Designing a nanobody against a RelE/ParE family toxin

The target is a RelE/ParE family toxin from a type II toxin-antitoxin system. The site is mostly helical, with an adjoining strand, and mixes charged side chains with hydrophobic ones.

Target sequence: MAEYHLEIGRSAERELENLEPRLGRRILASIETLASVPRPRQARKLVGSANSFRLRIGQYRVLYQVDDNTRIVTVVAIGHRRDIYR

Starting nanobody: QVQLQESGGGLVQPGGSLRLSCAASGFTLELWSVGWVRQAPGEGREWVSAIMVTGETIYYADSVKGRFTIARDNVKNTLYLLMDSLKSDDTAVYYCARSRLFARLRLENVAYWGQGTQVTVSS

Modelled complex:
Amino acid sequence: MAEYHLEIGRSAERELENLEPRLGRRILASIETLASVPRPRQARKLVGSANSFRLRIGQYRVLYQVDDNTRIVTVVAIGHRRDIYR
Amino acid sequence: QVQLQESGGGLVQPGGSLRLSCAASGFTLELWSVGWVRQAPGEGREWVSAIMVTGETIYYADSVKGRFTIARDNVKNTLYLLMDSLKSDDTAVYYCARSRLFARLRLENVAYWGQGTQVTVSS
Repeated sequence: MAEYHLEIGRSAERELENLEPRLGRRILASIETLASVPRPRQARKLVGSANSFRLRIGQYRVLYQVDDNTRIVTVVAIGHRRDIYR
Repeated sequence: QVQLQESGGGLVQPGGSLRLSCAASGFTLELWSVGWVRQAPGEGREWVSAIMVTGETIYYADSVKGRFTIARDNVKNTLYLLMDSLKSDDTAVYYCARSRLFARLRLENVAYWGQGTQVTVSS
């Protein structure tokens, strides 16, 4: 099974950069697994979208998109649950 | 504010060794793809070595394999390049660089550059 290629939006990348190192490591590790398992059981599909998903990591959320044709997972947002609006 | 500060360059004889250092501030070094890019006189820039965050894979250019070793110290937030068996062809300005996360190791994907440190291998 070929793995998915990971991509990240600039704002999400900036959010990851600003996180406390231990939390940043947890979030990065979770994102990396999406290359092998783009739709893990703990991911929630977002309402009104065919290919958008949310991971919950502590108080933080990772929003991402999966394109099965190109085999690309794009992390579009990372944020605290109070700041991340759906 | 992301900053990268190189040091450790200098003049060395062929066959000699140098250790370059890159002190990183404003981000946690171990969470990013970081490495060394060099530019020889009259040449373009080229990736020499990098630690890729995905899978913690290490890249070396063919011209330096077996002679150069990249390493990082997560406590000091510092990246190193240990250069052994130096040749005149290794003469260049060496830059510390941080790539866009998950991007392919290409110059266009470098997000942050250091100021560079000169390495000169005299014949």

All the complexes here are computer models, and the outcomes are predictions drawn from them, not measurements. Numbering is sequential along each chain and follows no antibody scheme.

At the start, the nanobody's CDR1 lies against the helices, with Thr28 on target Pro21, Glu30 paired with Arg25, Leu31 against Gly24, Arg25 and Leu28, and Trp32 over Glu13 and Glu17. In CDR3, Arg98 and Arg100 pair with target Glu17 and Glu13 respectively, while Leu101 and Phe102 reach the strand around Ile8. Each candidate is built on and compared with the parent, meaning the best design so far. All mutations are in the nanobody.

Gly55Leu, in CDR2, ranks lower than the starting design. Neither glycine nor leucine keeps a contact with the target, so the interface doesn't explain the drop. The loop may simply accommodate leucine less well.

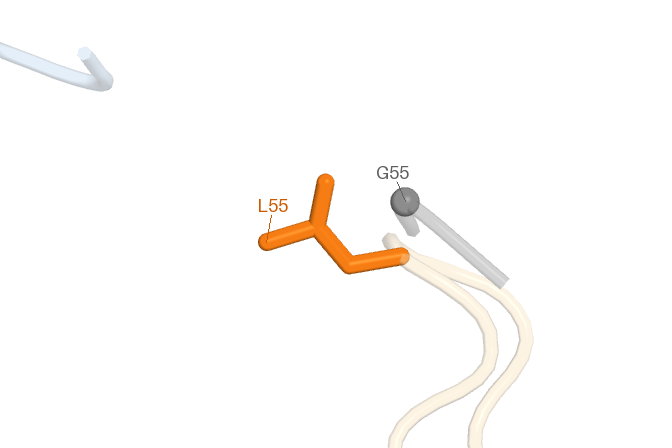
Gly55Leu, with the old residue in gray and the new one in orange; target residues, blue in the close-ups, are too distant to appear here. Each close-up shows one of several predicted models, with close polar atoms joined by dashes; the text goes by what most predictions agree on, which may be fewer bonds.

Arg100Asn, in CDR3, is predicted to impair binding severely. The parent's arginine forms a salt bridge with target Glu13, rests against it and hydrogen bonds to the backbone of Ile8, although it also lies near the positive Arg10. The candidate cannot be placed reliably on the target. A short, neutral asparagine probably lacks both the reach and the charge for this position.

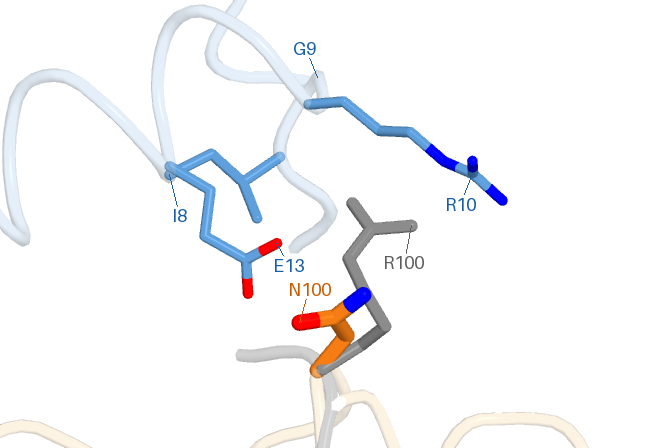
Arg100Asn overlaid on the parent's pose, with target Ile8, Gly9, Arg10 and Glu13.

Leu31Asp, in CDR1, is computed to be highly unfavorable. Leucine sits against target Gly24, Arg25 and Leu28, whereas aspartate yields no dependable model of the complex. Despite the nearby arginine, this patch seems to need a nonpolar partner, and burying a carboxylate there would be costly.

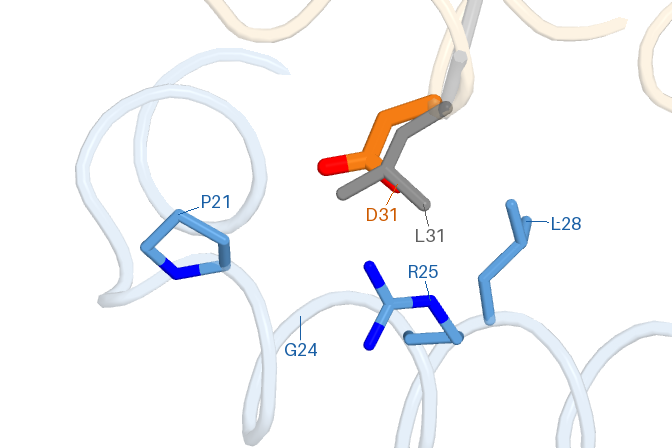
Leu31Asp overlaid on the parent's pose, with target Pro21, Gly24, Arg25 and Leu28.

Ile58Thr, in CDR2, is predicted to improve binding and becomes the new parent. Neither residue touches the target consistently. Elsewhere, nanobody Arg100 now leans on target Arg10, but any benefit from the smaller, more polar threonine appears indirect, and the contacts leave its cause open.

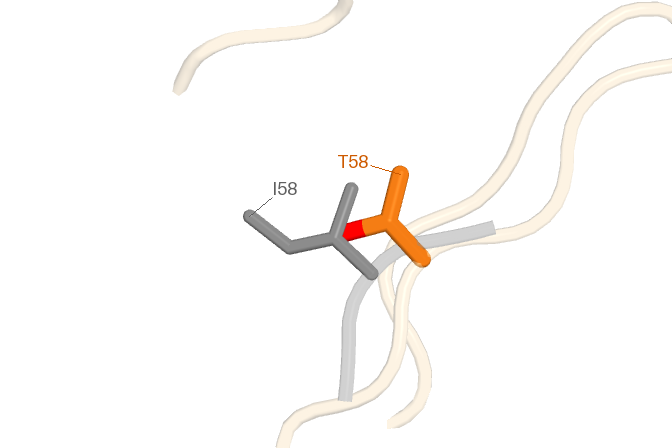
Ile58Thr, with no target residue near enough to show.

Glu30Asp together with Leu31Phe ranks far lower. In CDR1, Asp30 preserves the salt bridge to target Arg25, and Phe31 touches Leu16 and Gly24 as well as the Arg25 and Leu28 that leucine meets in this parent. More contact evidently need not mean a better fit. The ring may crowd the helix, or the shorter acid may strain the pairing, but the two effects can't be separated.

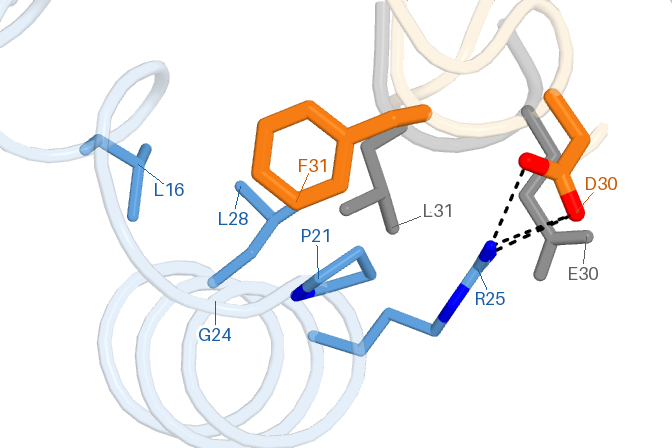
Glu30Asp and Leu31Phe beside target Leu16, Pro21, Gly24, Arg25 and Leu28.

Gly55Pro with Thr57Ser is predicted to be harmless but no real gain, so the parent stays. Both CDR2 positions lack lasting target contacts before and after. Nanobody Thr54 picks up a contact with target Glu32 while nanobody Leu31 loses its contact with Leu28, and these shifts may offset each other.

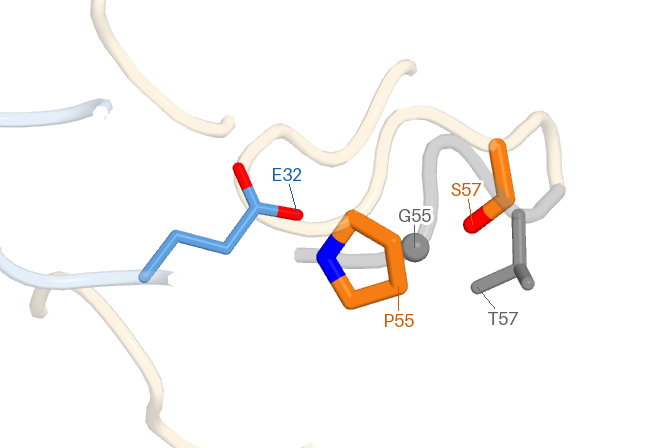
Gly55Pro and Thr57Ser, shown with target Glu32.

The Leu31Tyr candidate is expected to be a weaker binder. Leucine lies against target Arg25 and Leu28, while tyrosine keeps Arg25 but trades Leu28 for Pro21. The larger ring, with its polar hydroxyl, seems to fit this stretch of helix less well than a compact aliphatic side chain.

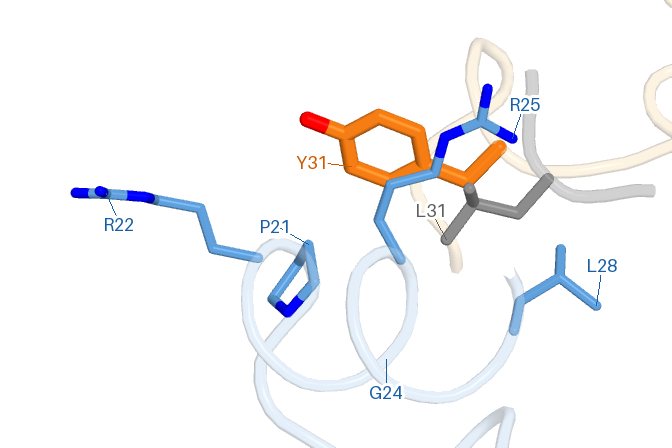
Leu31Tyr among target Pro21, Arg22, Gly24, Arg25 and Leu28.

Trp32Phe combined with Gly55Lys ranks higher, and both mutations are carried forward. Phe32 keeps tryptophan's contacts with target Glu13 and Glu17 and adds the hydrophobic Leu16, while Lys55 finds no steady partner. Nanobody Phe27, Glu30 and Val53 gain packing against target Glu17, Arg25 and Leu28 respectively, and Arg100 stops packing against Arg10 and Glu13 but keeps its salt bridge. The smaller ring may let CDR1 settle closer, though neither mutation is tested alone and so neither can claim the gain.

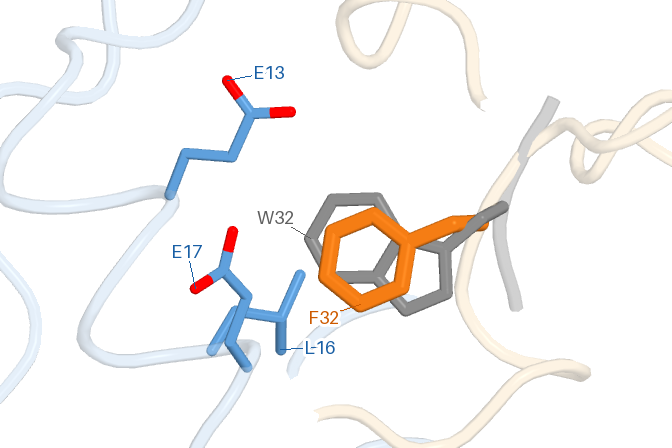
Trp32Phe next to target Glu13, Leu16 and Glu17.

Arg98Gly, in CDR3, is predicted to be harmful. In this parent the arginine forms salt bridges with both target Glu13 and Glu17 and lies along Glu17, none of which glycine can do. Other contacts rearrange, including a new backbone hydrogen bond between nanobody Thr28 and target Glu17, but they apparently don't make up for the missing positive charge.

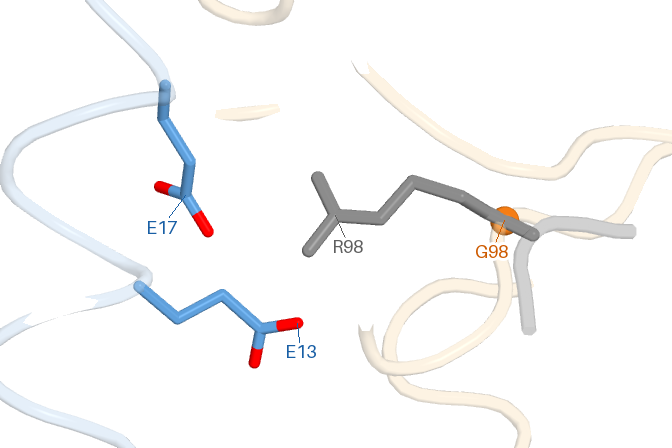
Arg98Gly opposite target Glu13 and Glu17.

With Arg100Asp, the nanobody is expected to be a much weaker binder. The hydrogen bond to the target's Ile8 backbone disappears, and the salt bridge with Glu13 gives way to two negative charges side by side. Taken with the asparagine result, this suggests that arginine's length and charge are worth having even with target Arg10 nearby.

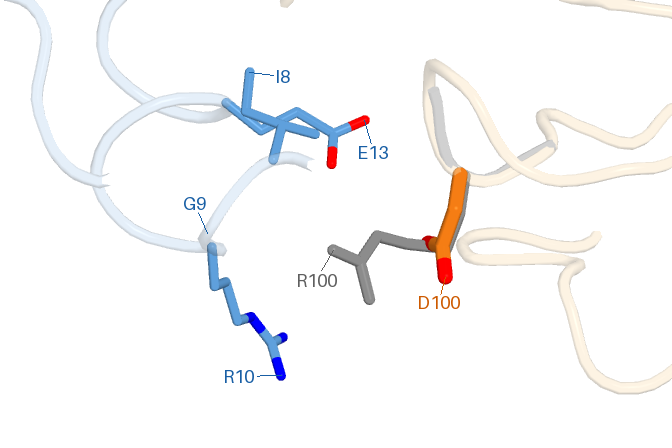
Arg100Asp with target Ile8, Gly9, Arg10 and Glu13.

Leu31Tyr plus Phe32Ser is computed to be strongly unfavorable. In the parent, Leu31 covers target Gly24 and Arg25, and Phe32 covers Glu13, Leu16 and Glu17. The candidate's placement is too uncertain to read new contacts from. Tyrosine already ranks lower in an earlier parent, and removing the neighboring ring plausibly adds to the damage.

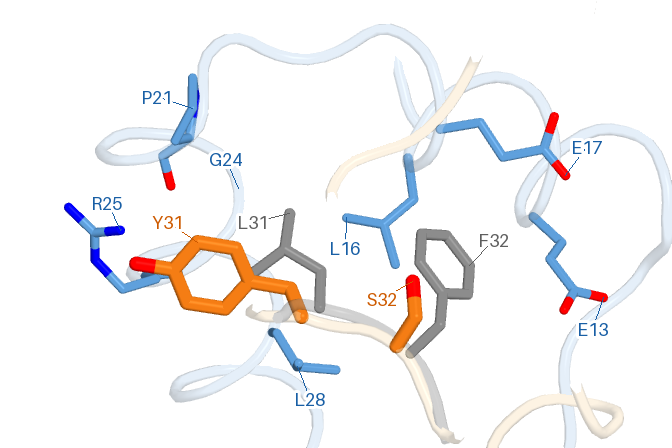
Leu31Tyr and Phe32Ser overlaid on the parent's pose, with target Glu13, Leu16, Glu17, Pro21, Gly24, Arg25 and Leu28.

Thr28Ile, in CDR1, is predicted to impair binding. Both side chains rest on target Pro21, but with isoleucine the adjacent nanobody Phe27 loses its contact with target Glu17. Extra bulk against the rigid proline may nudge this part of the loop away.

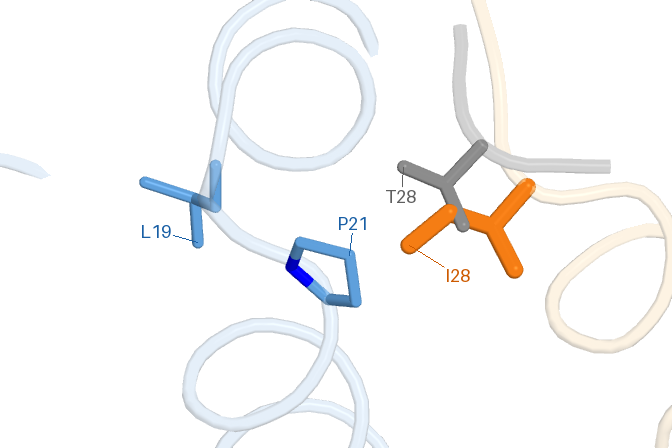
Thr28Ile near target Leu19 and Pro21.

Thr28Ala is predicted to be helpful and joins the parent. Alanine still meets target Pro21, and nanobody Phe27 stays on Glu17, although Val53 loses its packing against target Leu28. With alanine ahead of threonine and threonine ahead of isoleucine, the likely reading is that space is tight and a methyl group is enough.

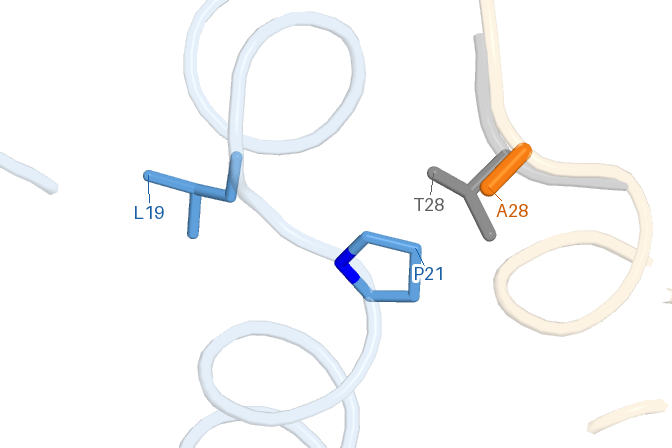
Thr28Ala near target Leu19 and Pro21.

Phe32Val paired with Val53Leu ranks far below the parent. Where phenylalanine spans target Glu13, Leu16 and Glu17, valine only grazes Glu17. In CDR2, Leu53 settles against target Leu28, which Val53 merely brushes, but nanobody Leu31 loses that same partner. Nanobody Phe27 and Arg98 also stop packing against Glu17. This pair alone can't show which mutation is responsible.

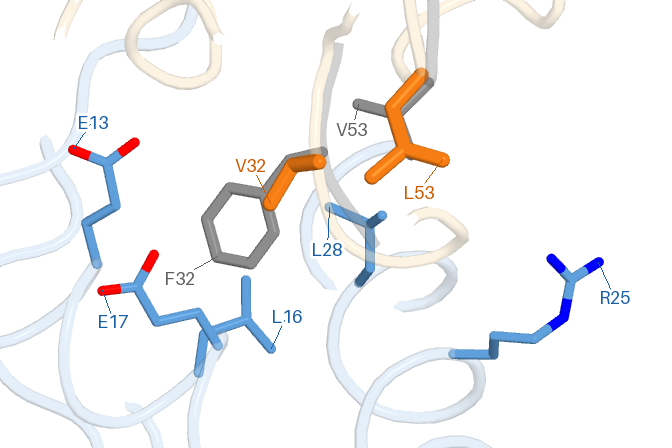
Phe32Val and Val53Leu with target Glu13, Leu16, Glu17, Arg25 and Leu28.

Arg98Glu is predicted to be very harmful. It replaces the salt bridges to target Glu13 and Glu17 with a carboxylate close to both. Nanobody Arg100 and Leu101 gain packing against Glu13 without rescuing it. The drop is larger than with glycine, which fits repulsion being added to the loss of attraction.

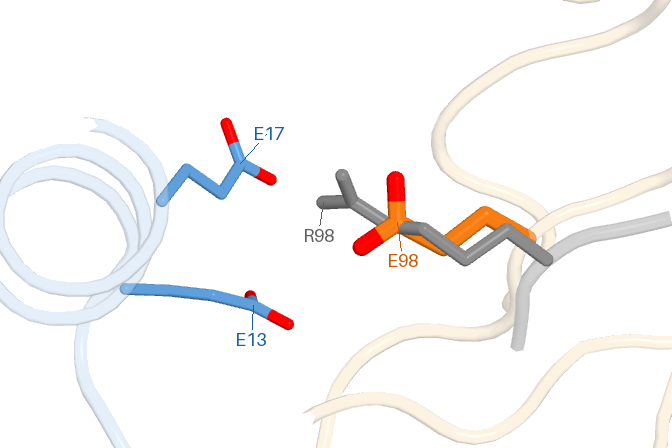
Arg98Glu opposite target Glu13 and Glu17.

Phe32Val on its own is computed to be highly unfavorable. Valine holds none of the ring's contacts with target Glu13, Leu16 and Glu17, and the only gain is nanobody Leu101 against Glu13. This mutation is therefore enough for a large drop without Val53Leu, probably because valine is too short to reach the helix.

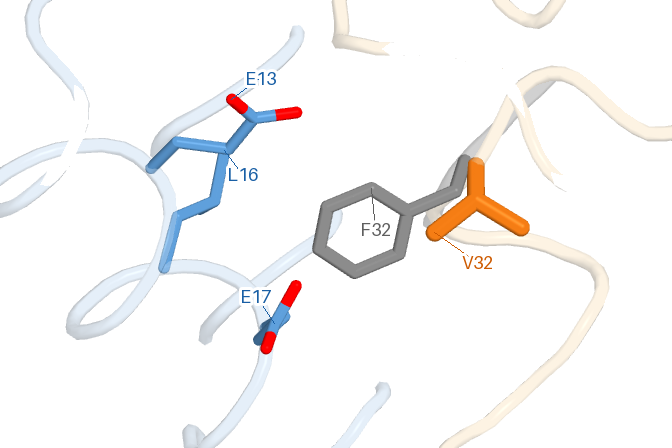
Phe32Val next to target Glu13, Leu16 and Glu17.

The best design overall is the Thr28Ala candidate, which also carries Trp32Phe, Gly55Lys and Ile58Thr. It ranks far higher than the starting nanobody, and its interface is modeled with confidence.

Final nanobody: QVQLQESGGGLVQPGGSLRLSCAASGFALELFSVGWVRQAPGEGREWVSAIMVTKETTYYADSVKGRFTIARDNVKNTLYLLMDSLKSDDTAVYYCARSRLFARLRLENVAYWGQGTQVTVSS

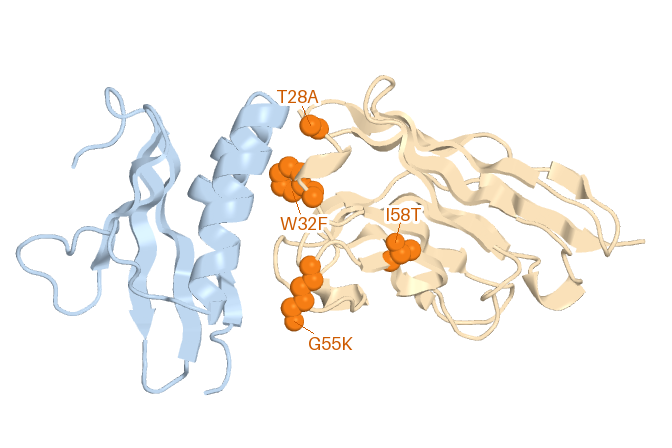
The whole final complex, with the target in pale blue, the nanobody in pale orange and the side chains that differ from the start as orange spheres.

Against this target, the predictions favor positive charge facing the acidic pair Glu13 and Glu17. Nanobody Arg98 bridges both, and Arg100 pairs with Glu13 while reaching the backbone of Ile8. Beside them, nanobody Leu101 rests on target Ile8 and makes a backbone hydrogen bond to Glu13, and Phe102 covers Leu6, Glu7, Ile8, Leu28 and Ile31. These two hydrophobic residues are never mutated, so their importance is inferred from contacts alone.

In CDR1, the predictions favor nonpolar side chains of closely matched size: a small one at 28 against target Pro21, leucine at 31 against Gly24, Arg25 and Leu28, and an aromatic ring at 32, where phenylalanine spans Glu13, Leu16 and Glu17. Nanobody Phe27 and Glu30 add packing around them. The retained Lys55 and Thr58 in CDR2 make no steady target contact, so they offer no direct lesson about the site.

The changes that the predictions argue against are removing either arginine, placing an acid at nanobody position 31, 98 or 100, adding bulk at 28 or 31, and replacing the ring at 32 with a small side chain.